Substitutions in a minibinder against an archaeal protein-glutamate methylesterase

The target is an archaeal protein-glutamate methylesterase/protein-glutamine glutaminase, possibly a single domain of it.

Target sequence: MTKTVMVVDDVPDVLTSIVQILDANRYKTIKAKDGQECLEELKVEIPDVILLDIMMPGLTTQEILDNIDRDRRLAEVKIIFMTAIHLLEAEERGLLASQRVVGFIEKPFSIKRMLDAIEKNT

Starting binder sequence: SPQEERLEKVEAEIIQVLSWMADLVEEGPEGKKTAKELGAMLYTQLMKALKKLTETEDIARRAKELGKKMKDRIEEILA

Predicted starting complex, target first:
Amino acid sequence: MTKTVMVVDDVPDVLTSIVQILDANRYKTIKAKDGQECLEELKVEIPDVILLDIMMPGLTTQEILDNIDRDRRLAEVKIIFMTAIHLLEAEERGLLASQRVVGFIEKPFSIKRMLDAIEKNT
Amino acid sequence: SPQEERLEKVEAEIIQVLSWMADLVEEGPEGKKTAKELGAMLYTQLMKALKKLTETEDIARRAKELGKKMKDRIEEILA
């Protein structure tokens, strides 16, 4: 059974790279360049897991979480954050209060670390 | 400044994609094929982004140096 991963990142090269890697590992992928596009794509298709970049312009991470939490269709969707090198622990603690947030992976991360995090949560 | 922050972000993303290319080459011939595709994409997209970073002479010089380092590293990984 094919699992679907949504990838949200505002850097096209990273976004495309992750999509190519996940495609090669038999995942279906949905891509979004920012939080607004992420929420729009969620109206069309429900992923099993979202890889969500934490440092994007536009909607805040909490605004994205709040919108997802309000949508009953998305009740089972899990989130793995992709974090910048300089992520502060206090910010992580605020985000870990949400039960759908199942992990953080720090950039730069290996292909294995990304695939392990996804497999564990799909 | 906004362009200095953009330059730092571009450098971090280059490092990330180069790391994935190296991982893929180590996996074998199919991984190397994917790494070549990523390298071509990286060079094309990031050279466009770097050319826009001209706010100051310092930023423009650093962007040019980063572009050369990226190109050299891609060639090294794929050799």

All structures and outcomes described here are model predictions, and none is an experimental result.

The first mutant carries Glu13Thr in binder helix 1, and the model suggests that this leaves affinity far higher than before. Both side chains rest against target Val11, so the contacts alone do not explain the gain. Threonine may keep that packing while removing a negative charge near target Asp10 and Asp13. This mutant becomes the template, the best design so far and the basis for comparison.

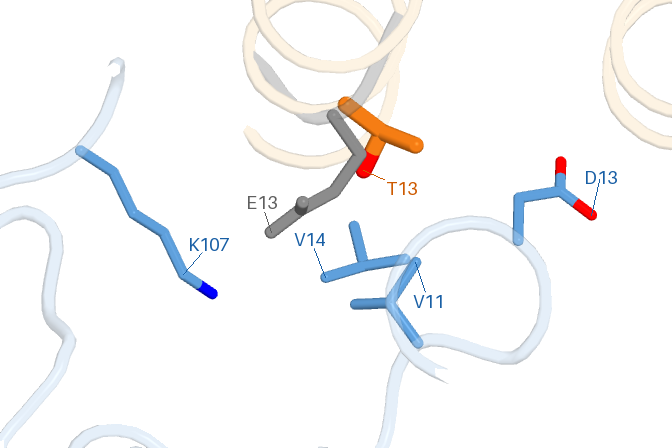
Glu13Thr, with the old side chain in gray, the new one in orange, and target Val11, Asp13, Val14 and Lys107 in blue. Only one of the repeated predictions is pictured each time, with dashes for its possible hydrogen bonds; only those that persist from model to model count as bonds in the text.

Following Gln16Phe/Trp20Met, also in helix 1, predicted affinity decreases sharply. In the template, Gln16 lies against target Pro108, Trp20 spans a largely hydrophobic patch that includes target Val14, Ile18, Ile21, Phe109 and Ile111, and both hydrogen-bond to the backbone of target Phe109. Neither new side chain can donate such a bond, but the mutant cannot be placed reliably, and the two effects cannot be separated.

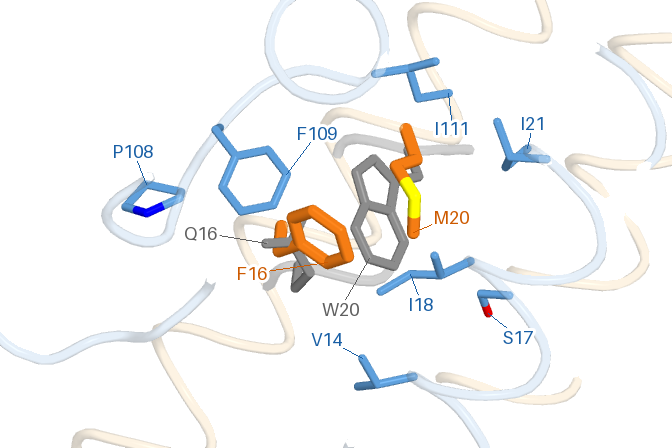
Gln16Phe/Trp20Met among target Val14, Ile18, Ile21, Pro108 and Phe109.

The predicted effect of Trp20Gln on binding is strongly negative. No dependable bound arrangement emerges. Glutamine can donate a hydrogen bond, as tryptophan does, but it is probably too small and polar to cover the target's hydrophobic patch.

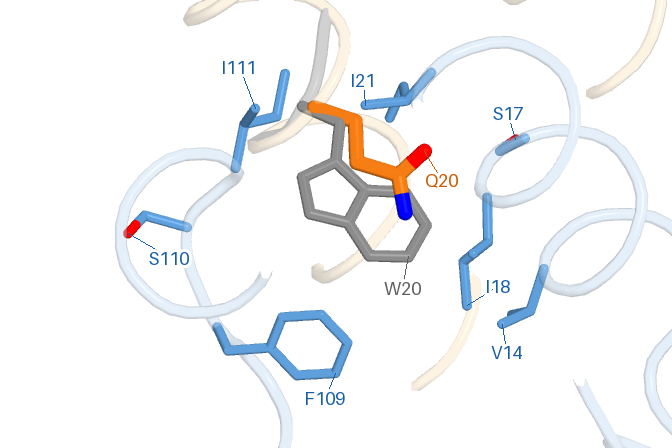
Trp20Gln laid onto the template's pose, beside target Val14, Ile18, Ile21 and Phe109.

Carrying Thr13Gly, the binder is expected to attach much less firmly. The threonine's packing against target Val11 gives way to glancing contact with target Val11 and Val14. New salt bridges, from binder Arg6 to target Asp10 and binder Lys9 to target Asp53, do not compensate, nor does a hydrogen bond from that lysine to the target Met55 backbone. Removing the charge therefore seems insufficient, since glycine offers no side chain for packing and tends to destabilize helices.

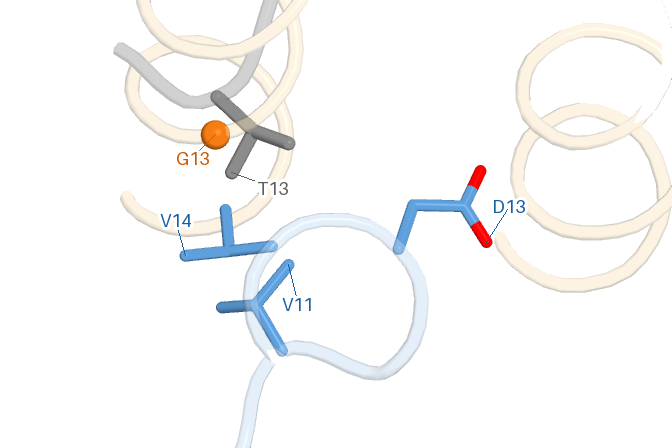
Thr13Gly beside target Val11, Asp13 and Val14.

What Thr34Leu, in helix 2, does to modelled binding is improve it. Threonine only grazes target Gln20, whereas leucine settles against both Gln20 and Ile21 of the target. The longer nonpolar side chain plausibly extends the hydrophobic contact next to binder Trp20. The template now carries Glu13Thr/Thr34Leu.

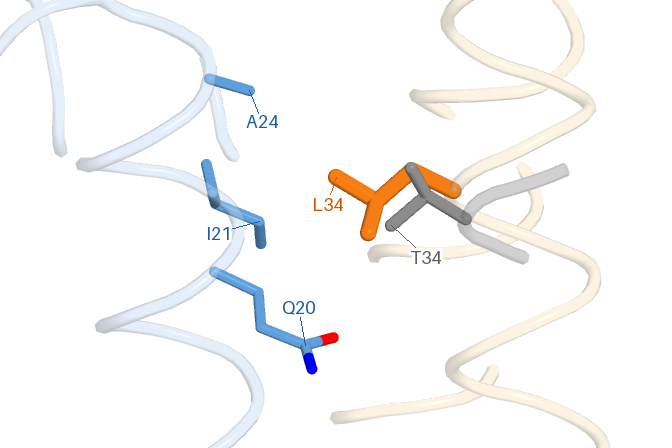
Thr34Leu facing target Gln20, Ile21 and Ala24.

The model suggests that Trp20Leu leaves affinity far lower than before. Leucine still reaches target Ile21 and Ile111 but gives up the rest of the patch and the hydrogen bond to target Phe109. Binder Gln16 and Leu24 gain packing against target Phe109 and Ile21, respectively, apparently too little to replace the indole ring.

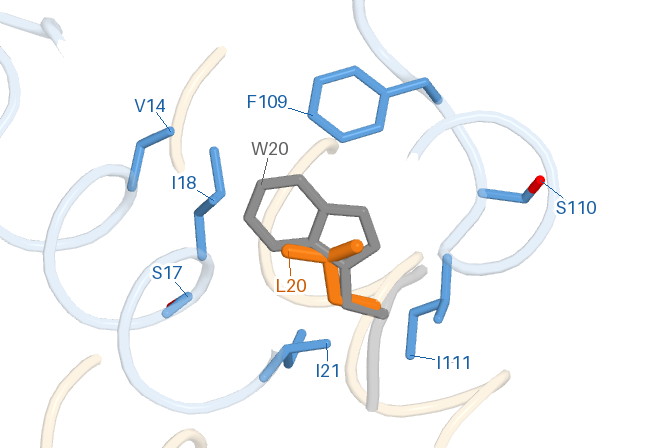
Trp20Leu among target Val14, Ile18, Ile21, Phe109 and Ile111.

With the template as reference, computed affinity decreases following Lys9Phe in helix 1. Phenylalanine keeps the contact with target Val11 but cannot form the lysine's salt bridge to target Asp10, which is the likely cost. Binder Leu46 also loses contact with target Asp13.

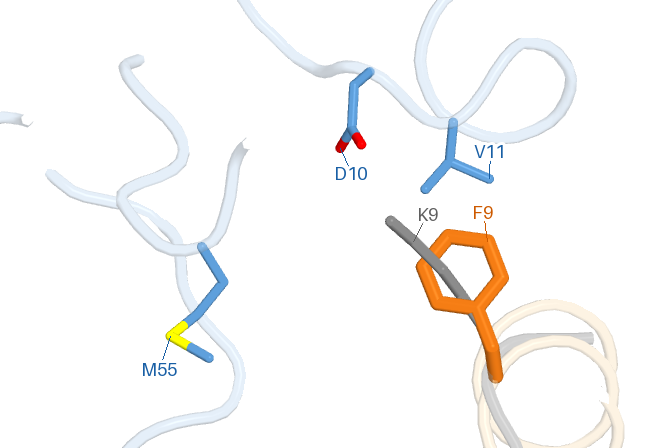
Lys9Phe near target Asp10, Val11 and Met55.

The effect of Gln16Tyr on predicted binding is strongly negative. The model finds no trustworthy placement for this mutant. A bulky, rigid ring may be unable to lie against target Pro108 while reproducing the glutamine's hydrogen bond to the target Phe109 backbone.

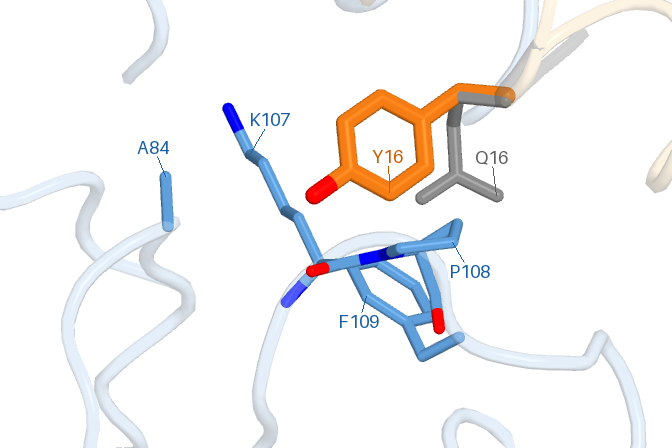
Gln16Tyr laid onto the template's pose, near target Ala84, Lys107, Pro108 and Phe109.

With Asp23Tyr in helix 1, the binder is predicted to hold the target much less firmly. The aspartate touches target Ile111 and accepts a hydrogen bond from its backbone, a role well suited to a short carboxylate. Tyrosine is probably too large for it, although the mutant's bound position is too uncertain to show this.

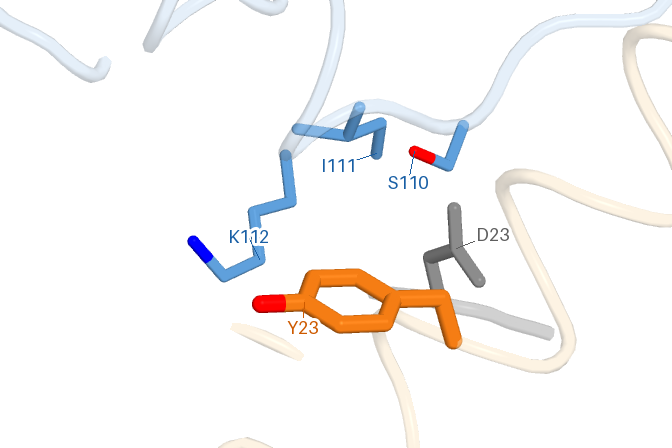
Asp23Tyr beside target Ser110, Ile111 and Lys112.

What the Gln16Leu/Trp20Met mutant does to computed binding is reduce it greatly, again without a reliable complex. Both substitutions remove a side chain that hydrogen-bonds to target Phe109. Hydrophobic character alone seems a poor replacement for the pair, though the share of each is unknown.

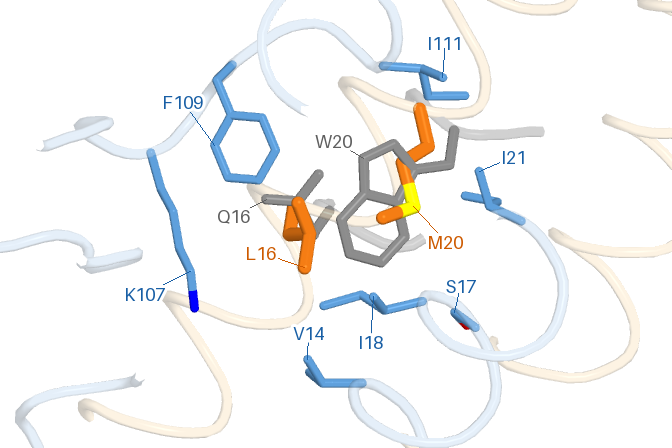
Gln16Leu/Trp20Met among target Val14, Ile21, Lys107, Phe109 and Ile111.

The model suggests that Lys9Asn/Leu42Phe leaves affinity far below the template's. Binder Asn9 makes no stable contact, so the lysine's salt bridge to target Asp10 and packing against target Val11 are gone. In helix 2, Phe42 presses against target Asp13 and Ser17, where leucine only brushes the aspartate, and binder Met41 loses its contact with that aspartate. The lost charge, the added bulk or both could be responsible.

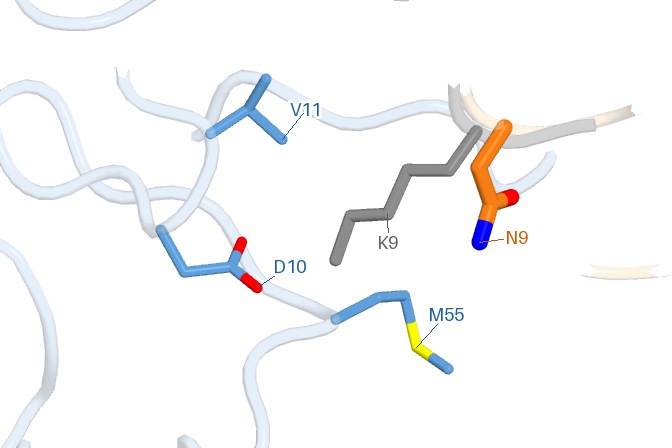
Lys9Asn near target Asp10, Val11 and Met55.

Predicted affinity following Gln16Phe/Leu46Gln decreases steeply. Binder Phe16 contacts target Val14, Pro108 and Phe109 but lacks the backbone hydrogen bond, while position 46 in helix 2 trades packing against target Asp13 for a hydrogen bond to it. Among other shifts, binder Ile15 leaves target Pro108, and binder Trp20 exchanges target Val14 and Ser110 for Met114. The new ring may displace helix 1, but neither substitution is tested alone.

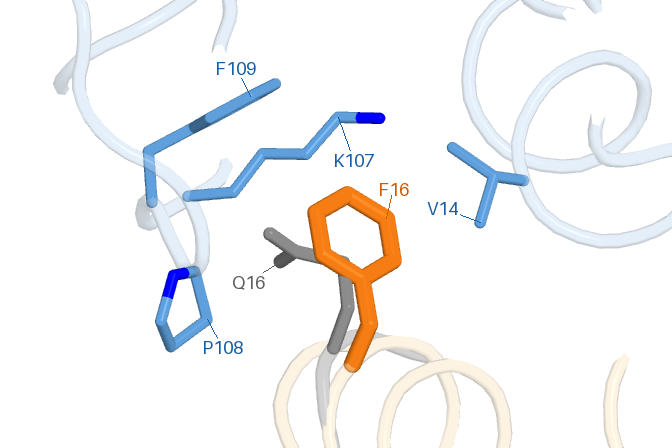
Gln16Phe beside target Val14, Lys107, Pro108 and Phe109.

The modelled effect of Trp20Leu/Gln45Asn on binding is roughly neutral, and the template is retained. Binder Leu20 again reaches only target Ile21 and Ile111, while Asn45 in helix 2 keeps the glutamine's packing against target Asp13 and adds a hydrogen bond to it. Binder Val17 gains contact with target Asp13 and Val14, and binder Leu46 leaves that aspartate. Because Trp20Leu alone fares far worse on the same template, Gln45Asn appears to offset the loss, perhaps through its new hydrogen bond.

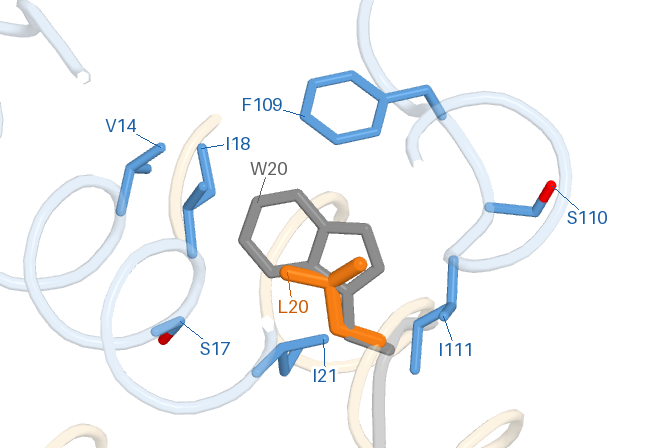
Trp20Leu beside target Ser17, Ile21, Phe109 and Ile111.

Carrying Ile15Val in helix 1, the binder is expected to attach about as firmly as the template. Both side chains lie against target Pro108, so the extra carbon of isoleucine seems to add little. The substitution is not carried forward.

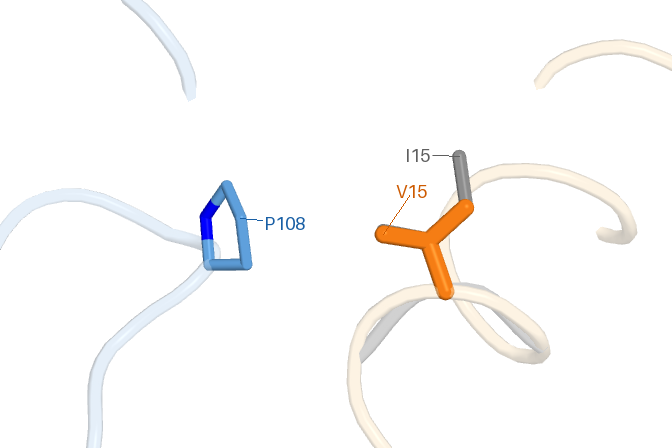
Ile15Val next to target Pro108.

What Asp23Leu does to predicted binding is reduce it severely, and no credible bound structure results. Leucine resembles aspartate in shape, but its side chain cannot accept the hydrogen bond from the target Ile111 backbone. Taken with Asp23Tyr, this points more to the lost polar interaction than to size.

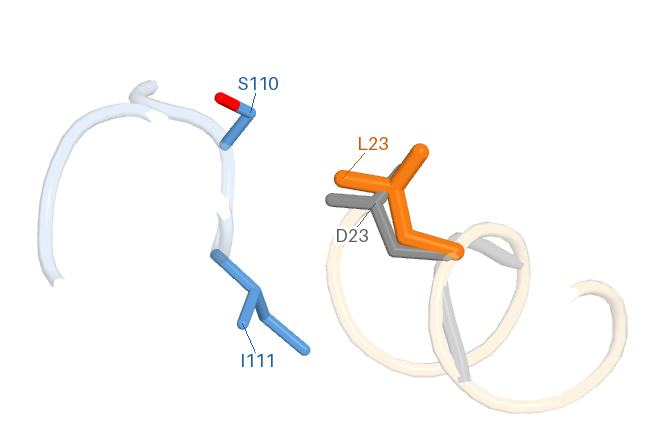
Asp23Leu laid onto the template's pose, beside target Ser110 and Ile111.

The model suggests that Gln45Asn/Leu46Gln leaves affinity higher than before. The template's Gln45 and Leu46 merely rest against target Asp13, whereas both new amides hydrogen-bond to it and the asparagine also keeps the packing. Hydrogen-bond donors plausibly suit this carboxylate better than packing alone, although the gain can be assigned only to the pair. Both substitutions are kept.

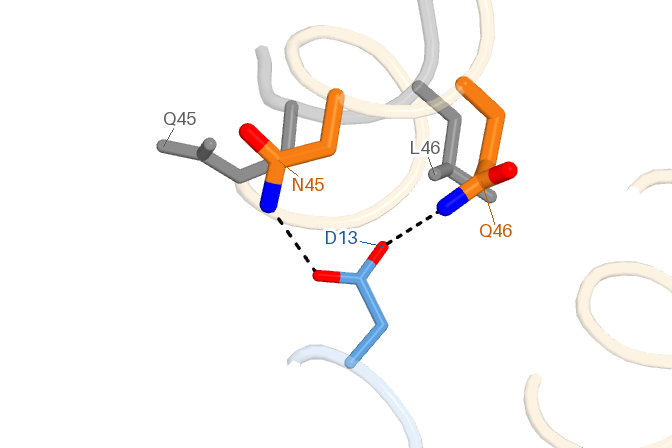
Gln45Asn/Leu46Gln around target Asp13.

The best design in the series is therefore Glu13Thr/Thr34Leu/Gln45Asn/Leu46Gln. It is predicted to bind far better than the starting binder, and its interface is modelled with confidence.

Final binder sequence: SPQEERLEKVEATIIQVLSWMADLVEEGPEGKKLAKELGAMLYTNQMKALKKLTETEDIARRAKELGKKMKDRIEEILA

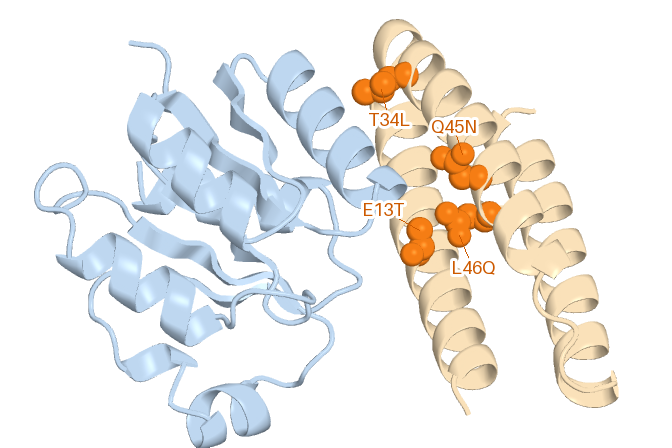
The final complex, with the target in pale blue, the binder in pale orange and the side chains that differ from the start as orange spheres.

Against this target, the predictions favor a binder whose first helix hydrogen-bonds to the backbone of target Phe109 and Ile111, using an amide at position 16, a tryptophan at 20 and a short carboxylate at 23. The tryptophan also covers the hydrophobic patch, flanked by binder Leu24 on target Ile111 and binder Leu34 on target Gln20 and Ile21. Toward the start of helix 1, they favor lysine at 9 opposite target Asp10, a small uncharged side chain such as threonine at 13 against target Val11, and either isoleucine or valine at 15. In helix 2, binder Leu38 and Met41 lie along the target helix, and amides at 45 and 46 are favored together as partners for target Asp13.

The predictions disfavor glutamate or glycine at binder position 13, loss of the positive charge at 9, and aromatic or nonpolar replacements at 16 and 23. They also disfavor a smaller side chain at 20, which is tolerated here only when leucine is accompanied by Gln45Asn.